One phenylalanine gives this target site much of its character: a broad aromatic ring on a loop, flanked by methionines, a tyrosine and a second phenylalanine. The target is a DinB-like domain-containing protein from Chitinophagaceae, and the binder is a small helical protein of 93 residues.

Target sequence: MENAIDKAHFLQNEYTKKIAQIPAGTAPKWGKMNVQQMIEHMSDYVRIANGRTAMEIVTEEGMIPRMQAFLASDKPFKENTPNVLMADTPPPVRNESHEAAIAELQGEVDHFIHVHTTQPDTTLANPFFGHLNFEQQLQLLYKHSTHHLRQFGVE

Starting binder: LEDLLKKLKNLSGDKKNPQLKLDIMAFDAEQIVSFFLDDADDDDNNPDDKEKALEEIYKFFADFFPYMSEEQRKKAIAFLERLLEEFEEKKKQ

Modelled complex:
């Protein structure tokens, strides 16, 4: 397992470089997103963690500790879920190119790191996991980012 | 479990859309359900542990249900019905 410093370094300095190695036409090993849809999905997801997208907590308060315990586990996200809630058609891409999508994602990651390093007591709401501090956000983003790299055949 | 499912179906008129972007969060919901299913798939053959895990899944979906689209609600209900059937099938073995 990597510590919080290693996860932050990976997200800010390595993640988009690894994404750039994926040919744009690469088919996913599971799920329905193409590469650019995955990149834009990750940008949307990071905006929750960096505060640019404000979210309401939907999980009942008594369940939050259970959800945070799941998040704290070192188990990677599962590759073959029941797929009961994912849309049949992923959202259409918004960037004109693969490179523009990567640049957007890098910007959101940079902002995520900036927010939490300049205001280290910041907690931000996640709809399912509750109010998360920097270490918890890093754990979540690390699980999510590495999951999608594996989805497209990258370690 | 059947009572929780009936209550969930009766929530159909309460649709909320404040700031929650379901297509973004559907991935997390799938992972949470899969996590609870792993607890329910304990091989100790204790139906009480499996029933508690299934109740957690239903309660999680109840929290999330008002934010779902009509199509997502139909998929969620169908999934929960299938899950209940599988649980009841195992109890008969």
């Amino acid at each position: 397992m990597e510590n919080a410093i290693d996860k932050a370094h990976f997200l800010q300095n390595e993640y988009t470089k690894k994404i750039a190695q994926i040919p744009a036409g690469t088919a996913p090993k599971w799920g329905k997103m193409n590469v650019q849809q995955m990149i834009e999905h990750m940008s949307d997801y990071v905006r929750i963690a960096n505060g640019r997208t404000a979210m309401e907590i939907v999980t009942e308060e008594g369940m939050i500790p259970r959800m945070q315990a799941f998040l704290a586990s070192d188990k990677p996200f599962k590759e073959n879920t029941p797929n009961v809630l994912m849309a049949d058609t992923p959202p259409p891409v918004r960037n004109e190119s693969h490179e523009a999508a990567i640049a957007e994602l890098q910007g959101e990651v940079d902002h995520f790191i900036h927010v939490h390093t300049t205001q280290p007591d910041t907690t931000l709401a996640n709809p399912f996991f509750g109010h998360l501090n920097f270490e918890q956000q890093l754990q979540l983003l690390y699980k999510h980012s590495t999951h999608h790299l594996r989805q497209f055949g990258v370690e | 479990l059947e009572d929780l499912l009936k209550k969930l179906k009766n929530l159909s008129g309460d649709k909320k859309n404040p700031q929650l972007k379901l297509d973004i969060m559907a991935f997390d919901a799938e992972q949470i359900v899969s996590f609870f299913l792993d607890d329910a798939d304990d091989d100790d053959n204790n139906p009480d542990d499996k029933e508690k895990a299934l109740e957690e899944i239903y309660k999680f979906f109840a929290d999330f249900f008002p934010y779902m689209s009509e199509e997502q609600r139909k998929k969620a209900i169908a999934f929960l019905e299938r899950l209940l059937e599988e649980f009841e099938e195992k109890k008969k073995q």

That ring is the target's Phe128. In the starting design it met Met25, Asp28, Ala29 and Ile32 from the binder's helix 2, and Phe60 and Phe64 from helix 3. Around it lay the target's greasy Met67 and Phe70, the charged Arg66 and Asp88, and a loop running from Thr81 to Asp88 with exposed backbone. Every structure and outcome below was computed from modelled interfaces, not measured, so whether any design truly binds is unknown. Each mutant was compared with the template, the best design so far, which at first was the starting design.

## Mutant 1: Phe36Tyr

The edit fell in the binder's helix 2, where Phe36 packed against the target's Met63, Arg66 and Met67. Our model suggests that Phe36Tyr hinders recognition of the target, by a plain margin, and the template was kept. Tyr36 still touched Arg66 and Met67 but lost Met63. The likely reason is that tyrosine brings a polar hydroxyl to a patch rich in methionine.

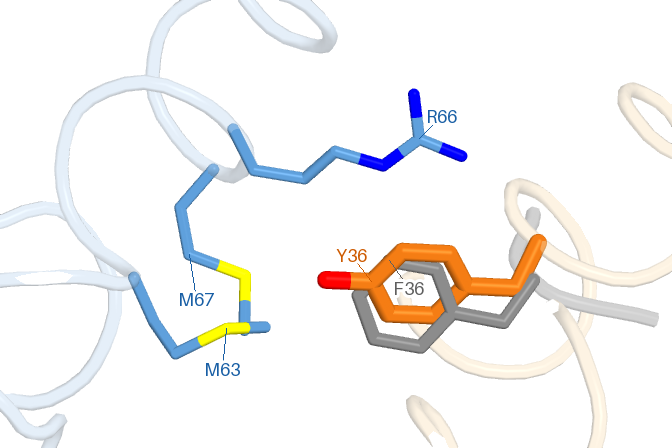
Close-up of Phe36Tyr beside the target's Met63, Arg66 and Met67, with the old side chain gray, the new one orange and the target's residues blue. Each close-up shows one of several predicted models, with close polar atoms joined by dashes; the description keeps to bonds found in a majority of the models.

## Mutant 2: Met25Leu

Met25, also in helix 2, lay against the target's Pro127 and Phe128. Modeling suggested that, upon Met25Leu, the binder roughly retained its affinity for the target; the template did not change. Leu25 met the same two residues, probably because both side chains are flexible, greasy and similar in size.

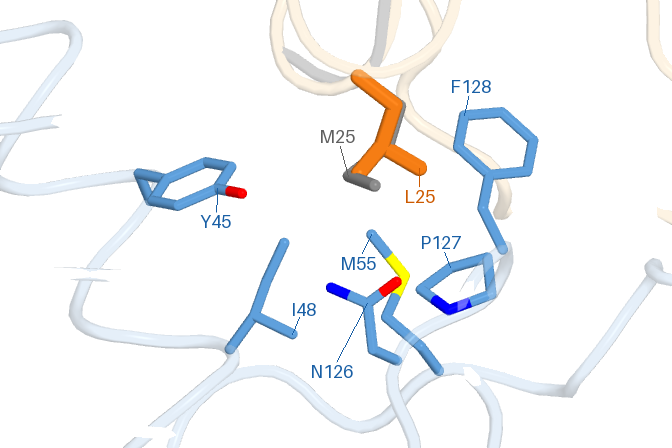
Close-up of Met25Leu, with the target's Met55, Pro127 and Phe128 among the residues drawn.

## Mutant 3: Asp28Gly + Glu30Gln + Tyr67His + Arg73Gln

Four edits were made to the template. Asp28 hydrogen-bonded to the target's Tyr45 and packed on Tyr45 and Phe128. Glu30 packed along the target's Thr81 to Met86 loop and hydrogen-bonded to its backbone. Tyr67, in helix 3, hydrogen-bonded to the target's Glu56, while Arg73 had no steady contact. The predicted outcome for binding was a large decline, and the edits were dropped. The mutant could not be placed reliably on the target, so its contacts cannot be read. Glycine, which has no side chain to replace Asp28's contacts, may have contributed, but nothing here separates the four edits.

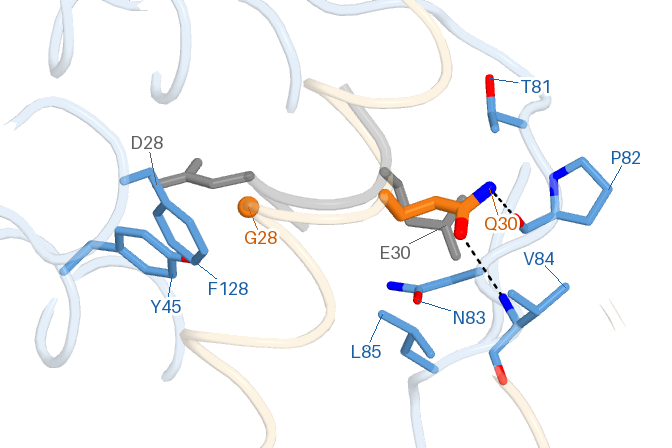
Close-up of Glu30Gln and Asp28Gly, with the target's Tyr45, Asn83, Val84 and Phe128 among the residues drawn.

## Mutant 4: Ile24Leu + Phe36Tyr

Phe36Tyr returned with a partner. Ile24, in helix 2, packed on the target's Asp44, Tyr45 and Ile48; Phe36 had the contacts described earlier. The predicted affinity went down plainly, leaving the template in place. Leu24 gave up Ile48 and reached His41, while Tyr36 now touched Met63 and Arg66 but not Met67. The polar hydroxyl among methionines is again a plausible cause, though this pair alone cannot divide the blame.

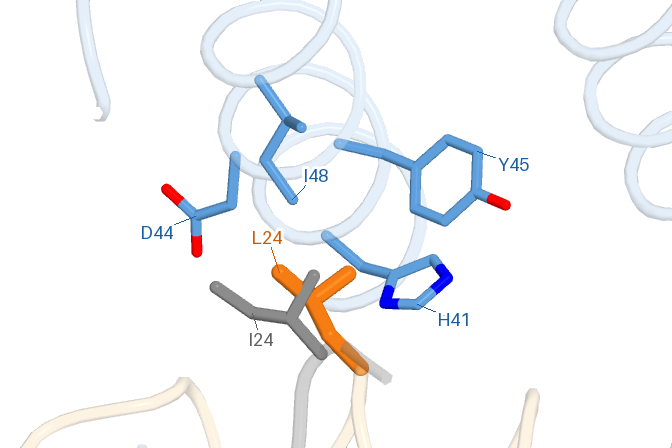
Close-up of Ile24Leu beside the target's His41, Asp44, Tyr45 and Ile48.

## Mutant 5: Gln19Met + Ala26Met

Gln19, in a binder loop, only grazed the target's Ala54 and Met55. Ala26, in helix 2, packed on Leu85 and Met86. Our model suggests that Gln19Met + Ala26Met does not appreciably affect recognition of the target, and the template stood. Met26 kept both of Ala26's partners and Met19 still only brushed Met55. The longer side chains apparently found little new surface to cover.

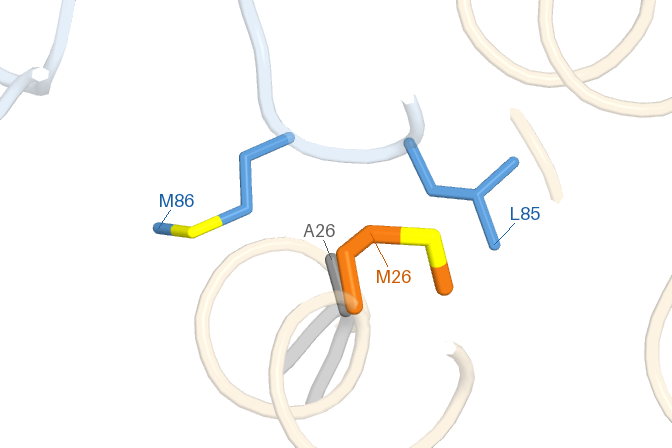
Close-up of Ala26Met against the target's Leu85 and Met86.

## Mutant 6: Pro18Thr + Glu56Val

The binder's Glu56, in helix 3, formed a salt bridge with the target's Arg66 and packed on Met63 and Arg66. Pro18, in a loop, had no steady contact. Modeling suggested that, upon Pro18Thr + Glu56Val, the binder plainly lost affinity for the target, so neither edit was carried forward. Val56 packed on the target's Thr59, Met67 and Phe128 instead, and Thr18 touched nothing steadily. The binder's Asp39 also lost its salt bridge with Arg66. A likely factor is that valine cannot answer Arg66's positive charge.

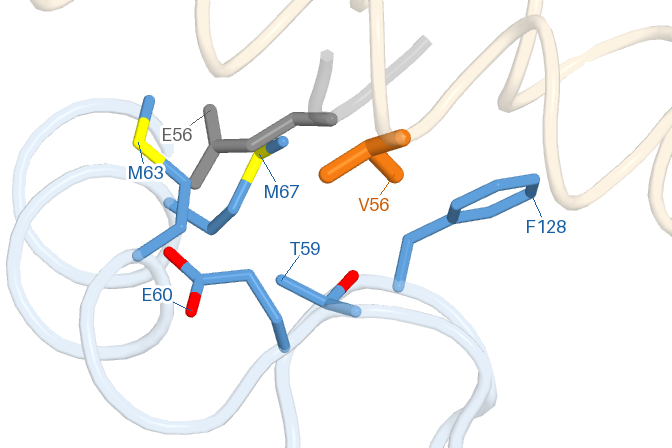
Close-up of Glu56Val, the old binder laid onto the new pose, with the target's Thr59, Met63, Met67 and Phe128 among the residues drawn.

## Mutant 7: Phe64Ile

Phe64, in helix 3, packed on the target's Leu85 and Phe128. A single change was made to the binder, and its predicted outcome for binding was a plain improvement. Phe64Ile became part of the template. Ile64 kept Phe128 but lost Leu85, and Asp23 elsewhere lost Pro91. The contacts therefore do not explain the gain.

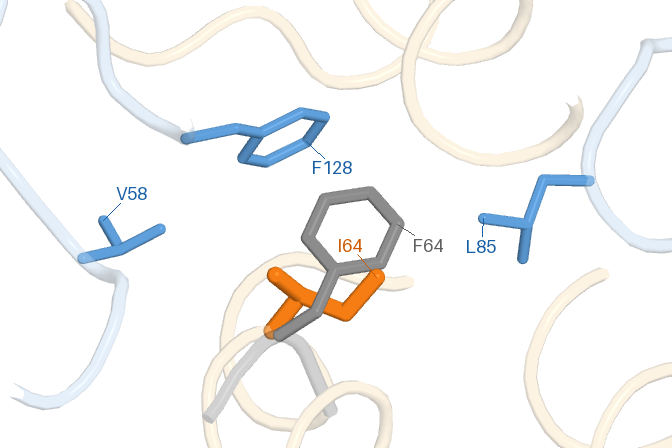
Close-up of Phe64Ile beside the target's Val58, Leu85 and Phe128.

## Mutant 8: Ile24Leu

This edit was now tried alone. In the new template, Ile24 packed on the target's Asp44 and Tyr45. The predicted affinity stayed about level, and the template kept its isoleucine. Leu24 met the same two residues, as might be expected of two aliphatic side chains of equal size.

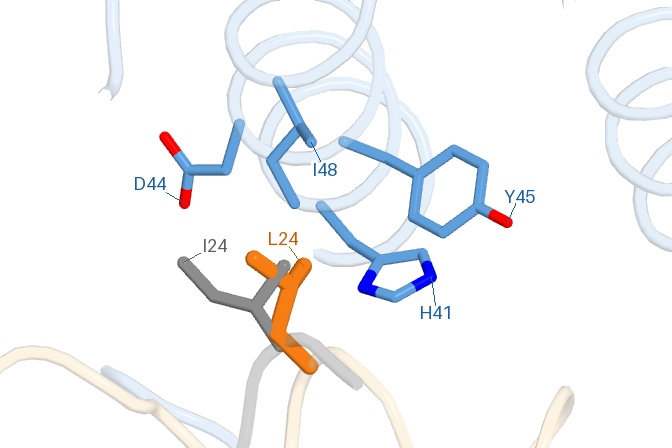
Close-up of Ile24Leu beside the target's His41, Asp44, Tyr45 and Ile48.

## Mutant 9: Ile24Leu + Glu30Gln + Phe35Gln + Lys75Arg

Ile24 and Glu30 had the partners already described, Glu30 lying along the target's Thr81 to Met86 loop. Phe35 packed on the target's Arg66 and Phe70. Lys75, in helix 4, packed on Val84 and formed a salt bridge with Asp88. Our model suggests that the four edits together plainly enhance recognition of the target, and all four entered the template. Gln30 still hydrogen-bonded to the loop's backbone and added Thr81. Arg75 kept its salt bridge and gained a hydrogen bond to Met86's backbone. Gln35 kept only Phe70, and Leu24 only Asp44. The added polar contacts with the loop may have helped, but no single edit can claim the gain.

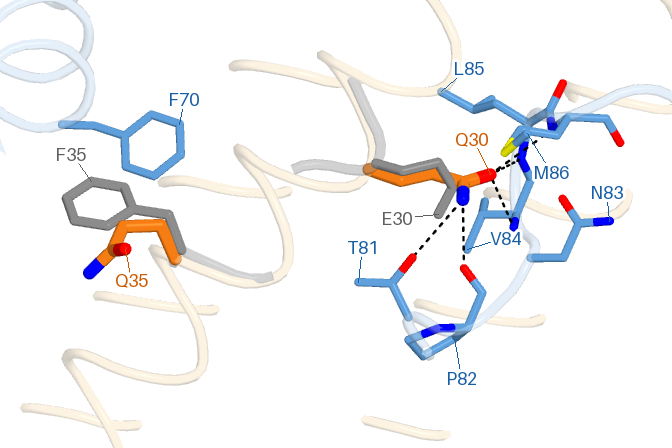
Close-up of Glu30Gln and Phe35Gln, with the target's Phe70, Thr81, Asn83 and Met86 among the residues drawn.

## Mutant 10: Asp28Thr + Glu56Asp

In this template, Asp28 hydrogen-bonded to the target's Tyr45 and His144 and packed on Tyr45 and Phe128. The binder's Glu56 held its salt bridge with Arg66. Modeling suggested that, upon Asp28Thr + Glu56Asp, the binder kept about the same affinity for the target; the template was unchanged. Thr28 lost His144 but still hydrogen-bonded to Tyr45 and packed on Phe128 and Phe129. Asp56 kept the salt bridge and touched Met63. Both edits preserved a key polar partner, which may be why little changed.

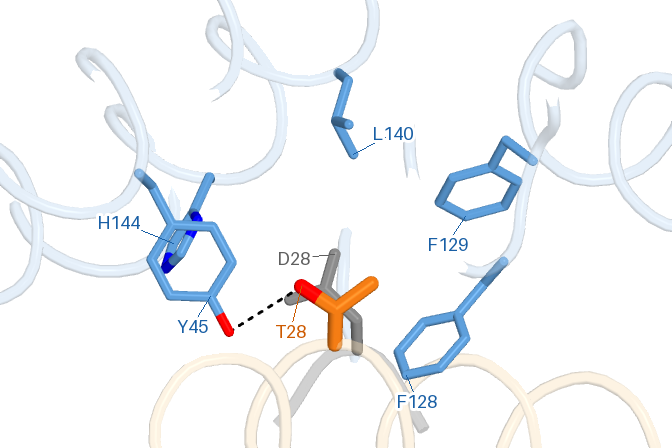
Close-up of Asp28Thr, with the target's Tyr45, Phe128, Phe129 and His144 among the residues drawn.

## Mutant 11: Ile32Ser + Ile64Pro + Tyr67Phe + Phe79Met

Ile32, in helix 2, packed on the target's Met67, Phe70, Phe128 and Phe129. Ile64 packed on Phe128, Tyr67 hydrogen-bonded to the target's Glu56 and packed on Val58, and Phe79, in helix 4, packed on Pro82 and Val84. The predicted outcome for binding was a large decline, and the template was retained. Again the model offered no dependable placement, so no new contacts can be described. Serine is small and polar, a poor replacement for Ile32 among those greasy partners, but the four effects cannot be separated.

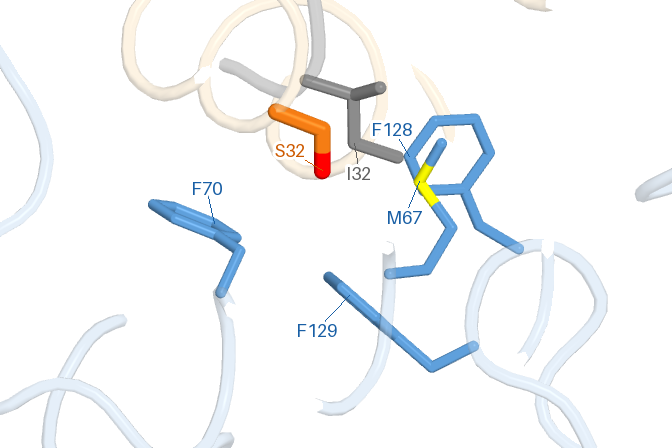
Close-up of Ile32Ser beside the target's Met67, Phe70, Phe128 and Phe129.

## Mutant 12: Leu24Ala + Asp63His

Leu24 packed on the target's Asp44. Asp63, in helix 3, packed on the target's Thr59 and Glu60 and hydrogen-bonded to Glu60's backbone. The predicted affinity fell plainly, and both edits were set aside. Ala24 touched Tyr45 rather than Asp44; His63 kept only its packing on Glu60. Alanine's smaller greasy surface may have cost something, though the loss could equally belong to position 63.

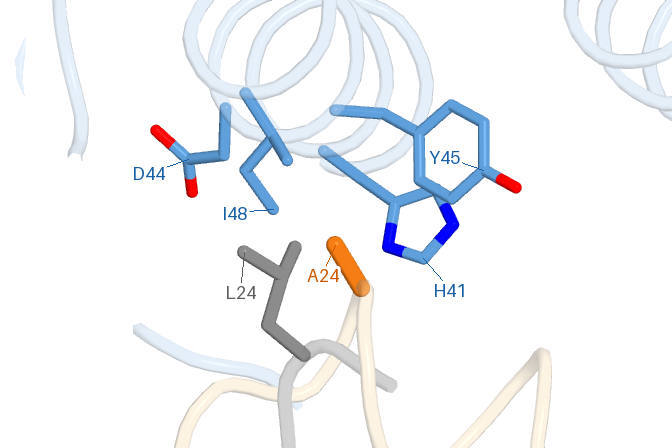
Close-up of Leu24Ala beside the target's His41, Asp44, Tyr45 and Ile48.

## Mutant 13: Leu20Met + Phe36Arg + Glu56Asp + Phe60Gln

Leu20, in a loop, packed on the target's Val58 and Pro127. Phe36 packed on Met63, Arg66 and Met67, the binder's Glu56 paired with Arg66, and Phe60, in helix 3, packed on Met67 and Phe128. Our model suggests that these edits together strongly hinder recognition of the target, and the template survived intact. Met20 made no steady contact, Gln60 lost Phe128, and Asp56 kept its salt bridge. Arg36 sat near the target's Arg66, where two positive charges would repel, a probable but unisolated cause.

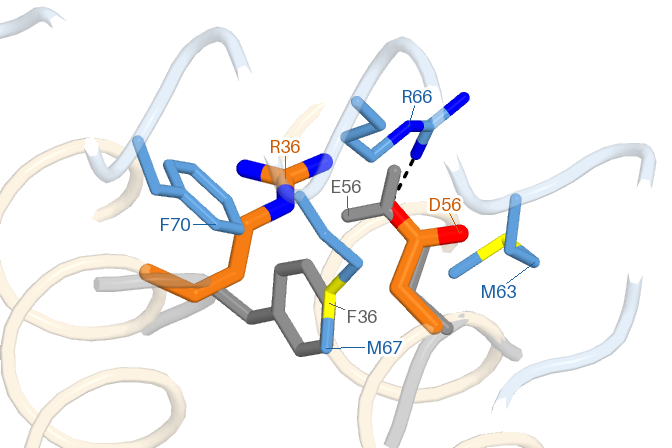
Close-up of Phe36Arg and Glu56Asp beside the target's Met63, Arg66, Met67 and Phe70.

## Mutant 14: Gln31Asn + Leu54Val

Gln31, in helix 2, packed on the target's Phe77 and Lys78 and hydrogen-bonded to Lys78's backbone. Leu54, in helix 3, had no steady contact. Modeling suggested that, upon Gln31Asn + Leu54Val, the binder held roughly the same affinity for the target, and the template remained. The shorter Asn31 kept Phe77 but lost Lys78, while Val54 touched nothing steadily. The Lys78 contacts were apparently dispensable here.

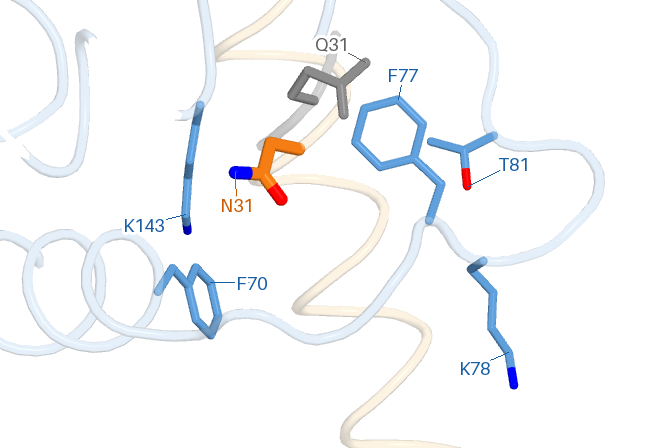
Close-up of Gln31Asn, with the target's Phe70, Phe77 and Lys78 among the residues drawn.

## Mutant 15: Asp28Thr

Asp28, with its hydrogen bonds to the target's Tyr45 and His144, was now edited alone. The predicted outcome for binding was essentially no change, so the template kept its aspartate. Thr28 hydrogen-bonded to Tyr45 and packed on Phe128 and Phe129, without His144. Threonine is also polar, and its retained bond to Tyr45 may have offset the loss.

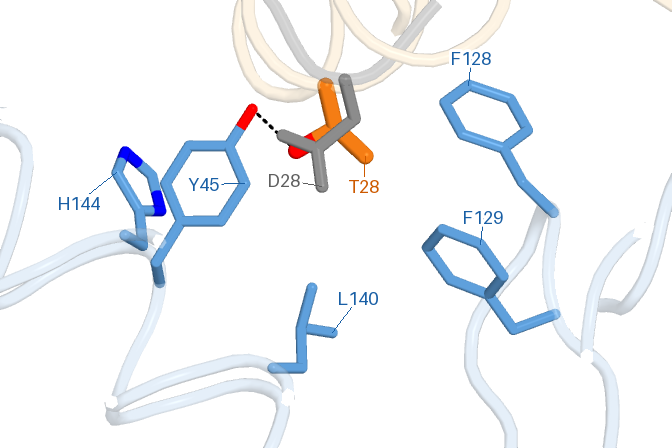
Close-up of Asp28Thr, with the target's Tyr45, Phe128, Phe129 and His144 among the residues drawn.

## Mutant 16: Asp14Gln

Asp14 lay in a binder loop without steady contact to the target. The predicted affinity was about flat, and the template was left alone. Gln14 made no steady contact either, which fits a position outside the interface.

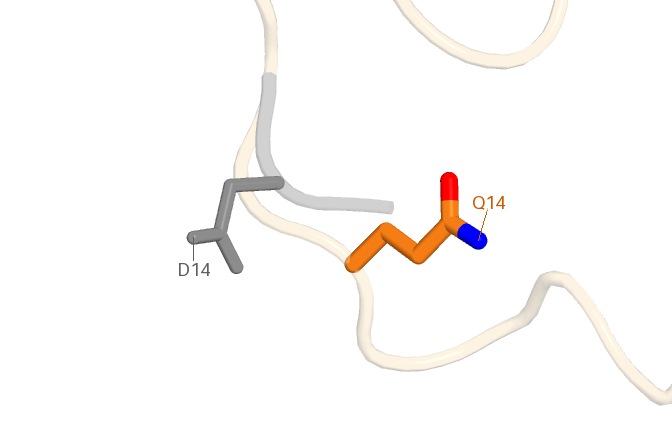
Close-up of Asp14Gln, where no target residue is close enough to be drawn.

## Mutant 17: Asp63Pro + Ala76Leu

Asp63 packed on the target's Thr59 and Glu60 and hydrogen-bonded to Glu60's backbone. Ala76, in helix 4, only skimmed Val84. Our model suggests that Asp63Pro + Ala76Leu plainly enhances recognition of the target, and both edits joined the template. Pro63 made only a slight contact with Val58, whereas Leu76 packed on Val84. Leucine's larger greasy surface may have helped, but the two edits were never separated.

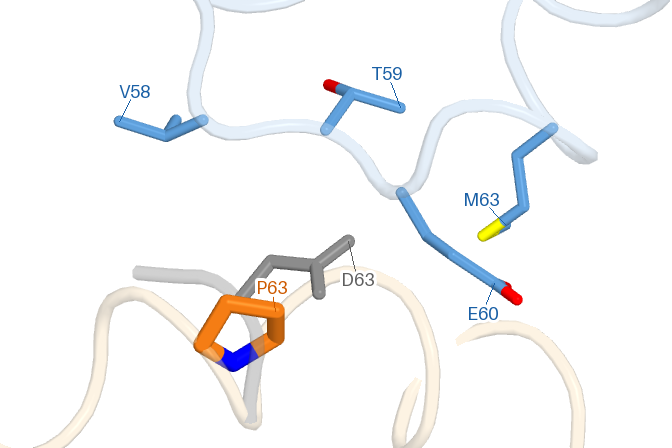
Close-up of Asp63Pro beside the target's Val58, Thr59, Glu60 and Met63.

## The best design

This last mutant was the overall best, predicted to be far better than the starting design. It carries Ile24Leu, Glu30Gln, Phe35Gln, Asp63Pro, Phe64Ile, Lys75Arg and Ala76Leu.

Final binder: LEDLLKKLKNLSGDKKNPQLKLDLMAFDAQQIVSQFLDDADDDDNNPDDKEKALEEIYKFFAPIFPYMSEEQRKRLIAFLERLLEEFEEKKKQ

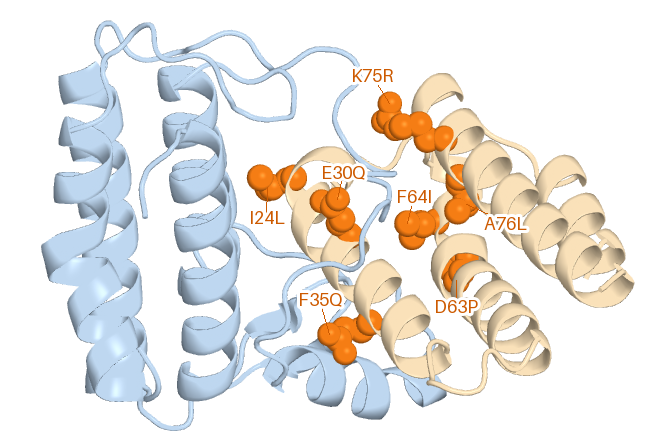
The whole final complex, with the target pale blue, the binder pale orange and the side chains that differ from the start shown as orange spheres.

## What this target wants from a binder

The predictions favor a greasy face on helix 2. Position 36 wants phenylalanine against the target's Arg66 and Met67: tyrosine alone was worse, and arginine appeared in a much worse combination. Position 32 seems to want a bulky hydrophobic for Met67, Phe70, Phe128 and Phe129, though serine was tested only alongside other edits. Position 24 accepts isoleucine or leucine, and position 25 methionine or leucine. Position 28 accepts aspartate or threonine, both able to hydrogen-bond to Tyr45.

On helix 3, an acid at position 56 suits the target's Arg66; valine there came with a decline, but also with a second edit. Isoleucine is favored over phenylalanine at position 64, for reasons the contacts leave open. Phenylalanine at position 60 covers Met67 and Phe128, and its replacement by glutamine was never judged alone.

For the Thr81 to Asp88 loop, the favored set has Gln30 and Arg75 for polar contacts and Leu76 for Val84, all credited only as members of winning groups. The main things to avoid are positive charge facing Arg66 and polar groups among the methionines. Edits away from the interface, such as position 14, offer little predicted return.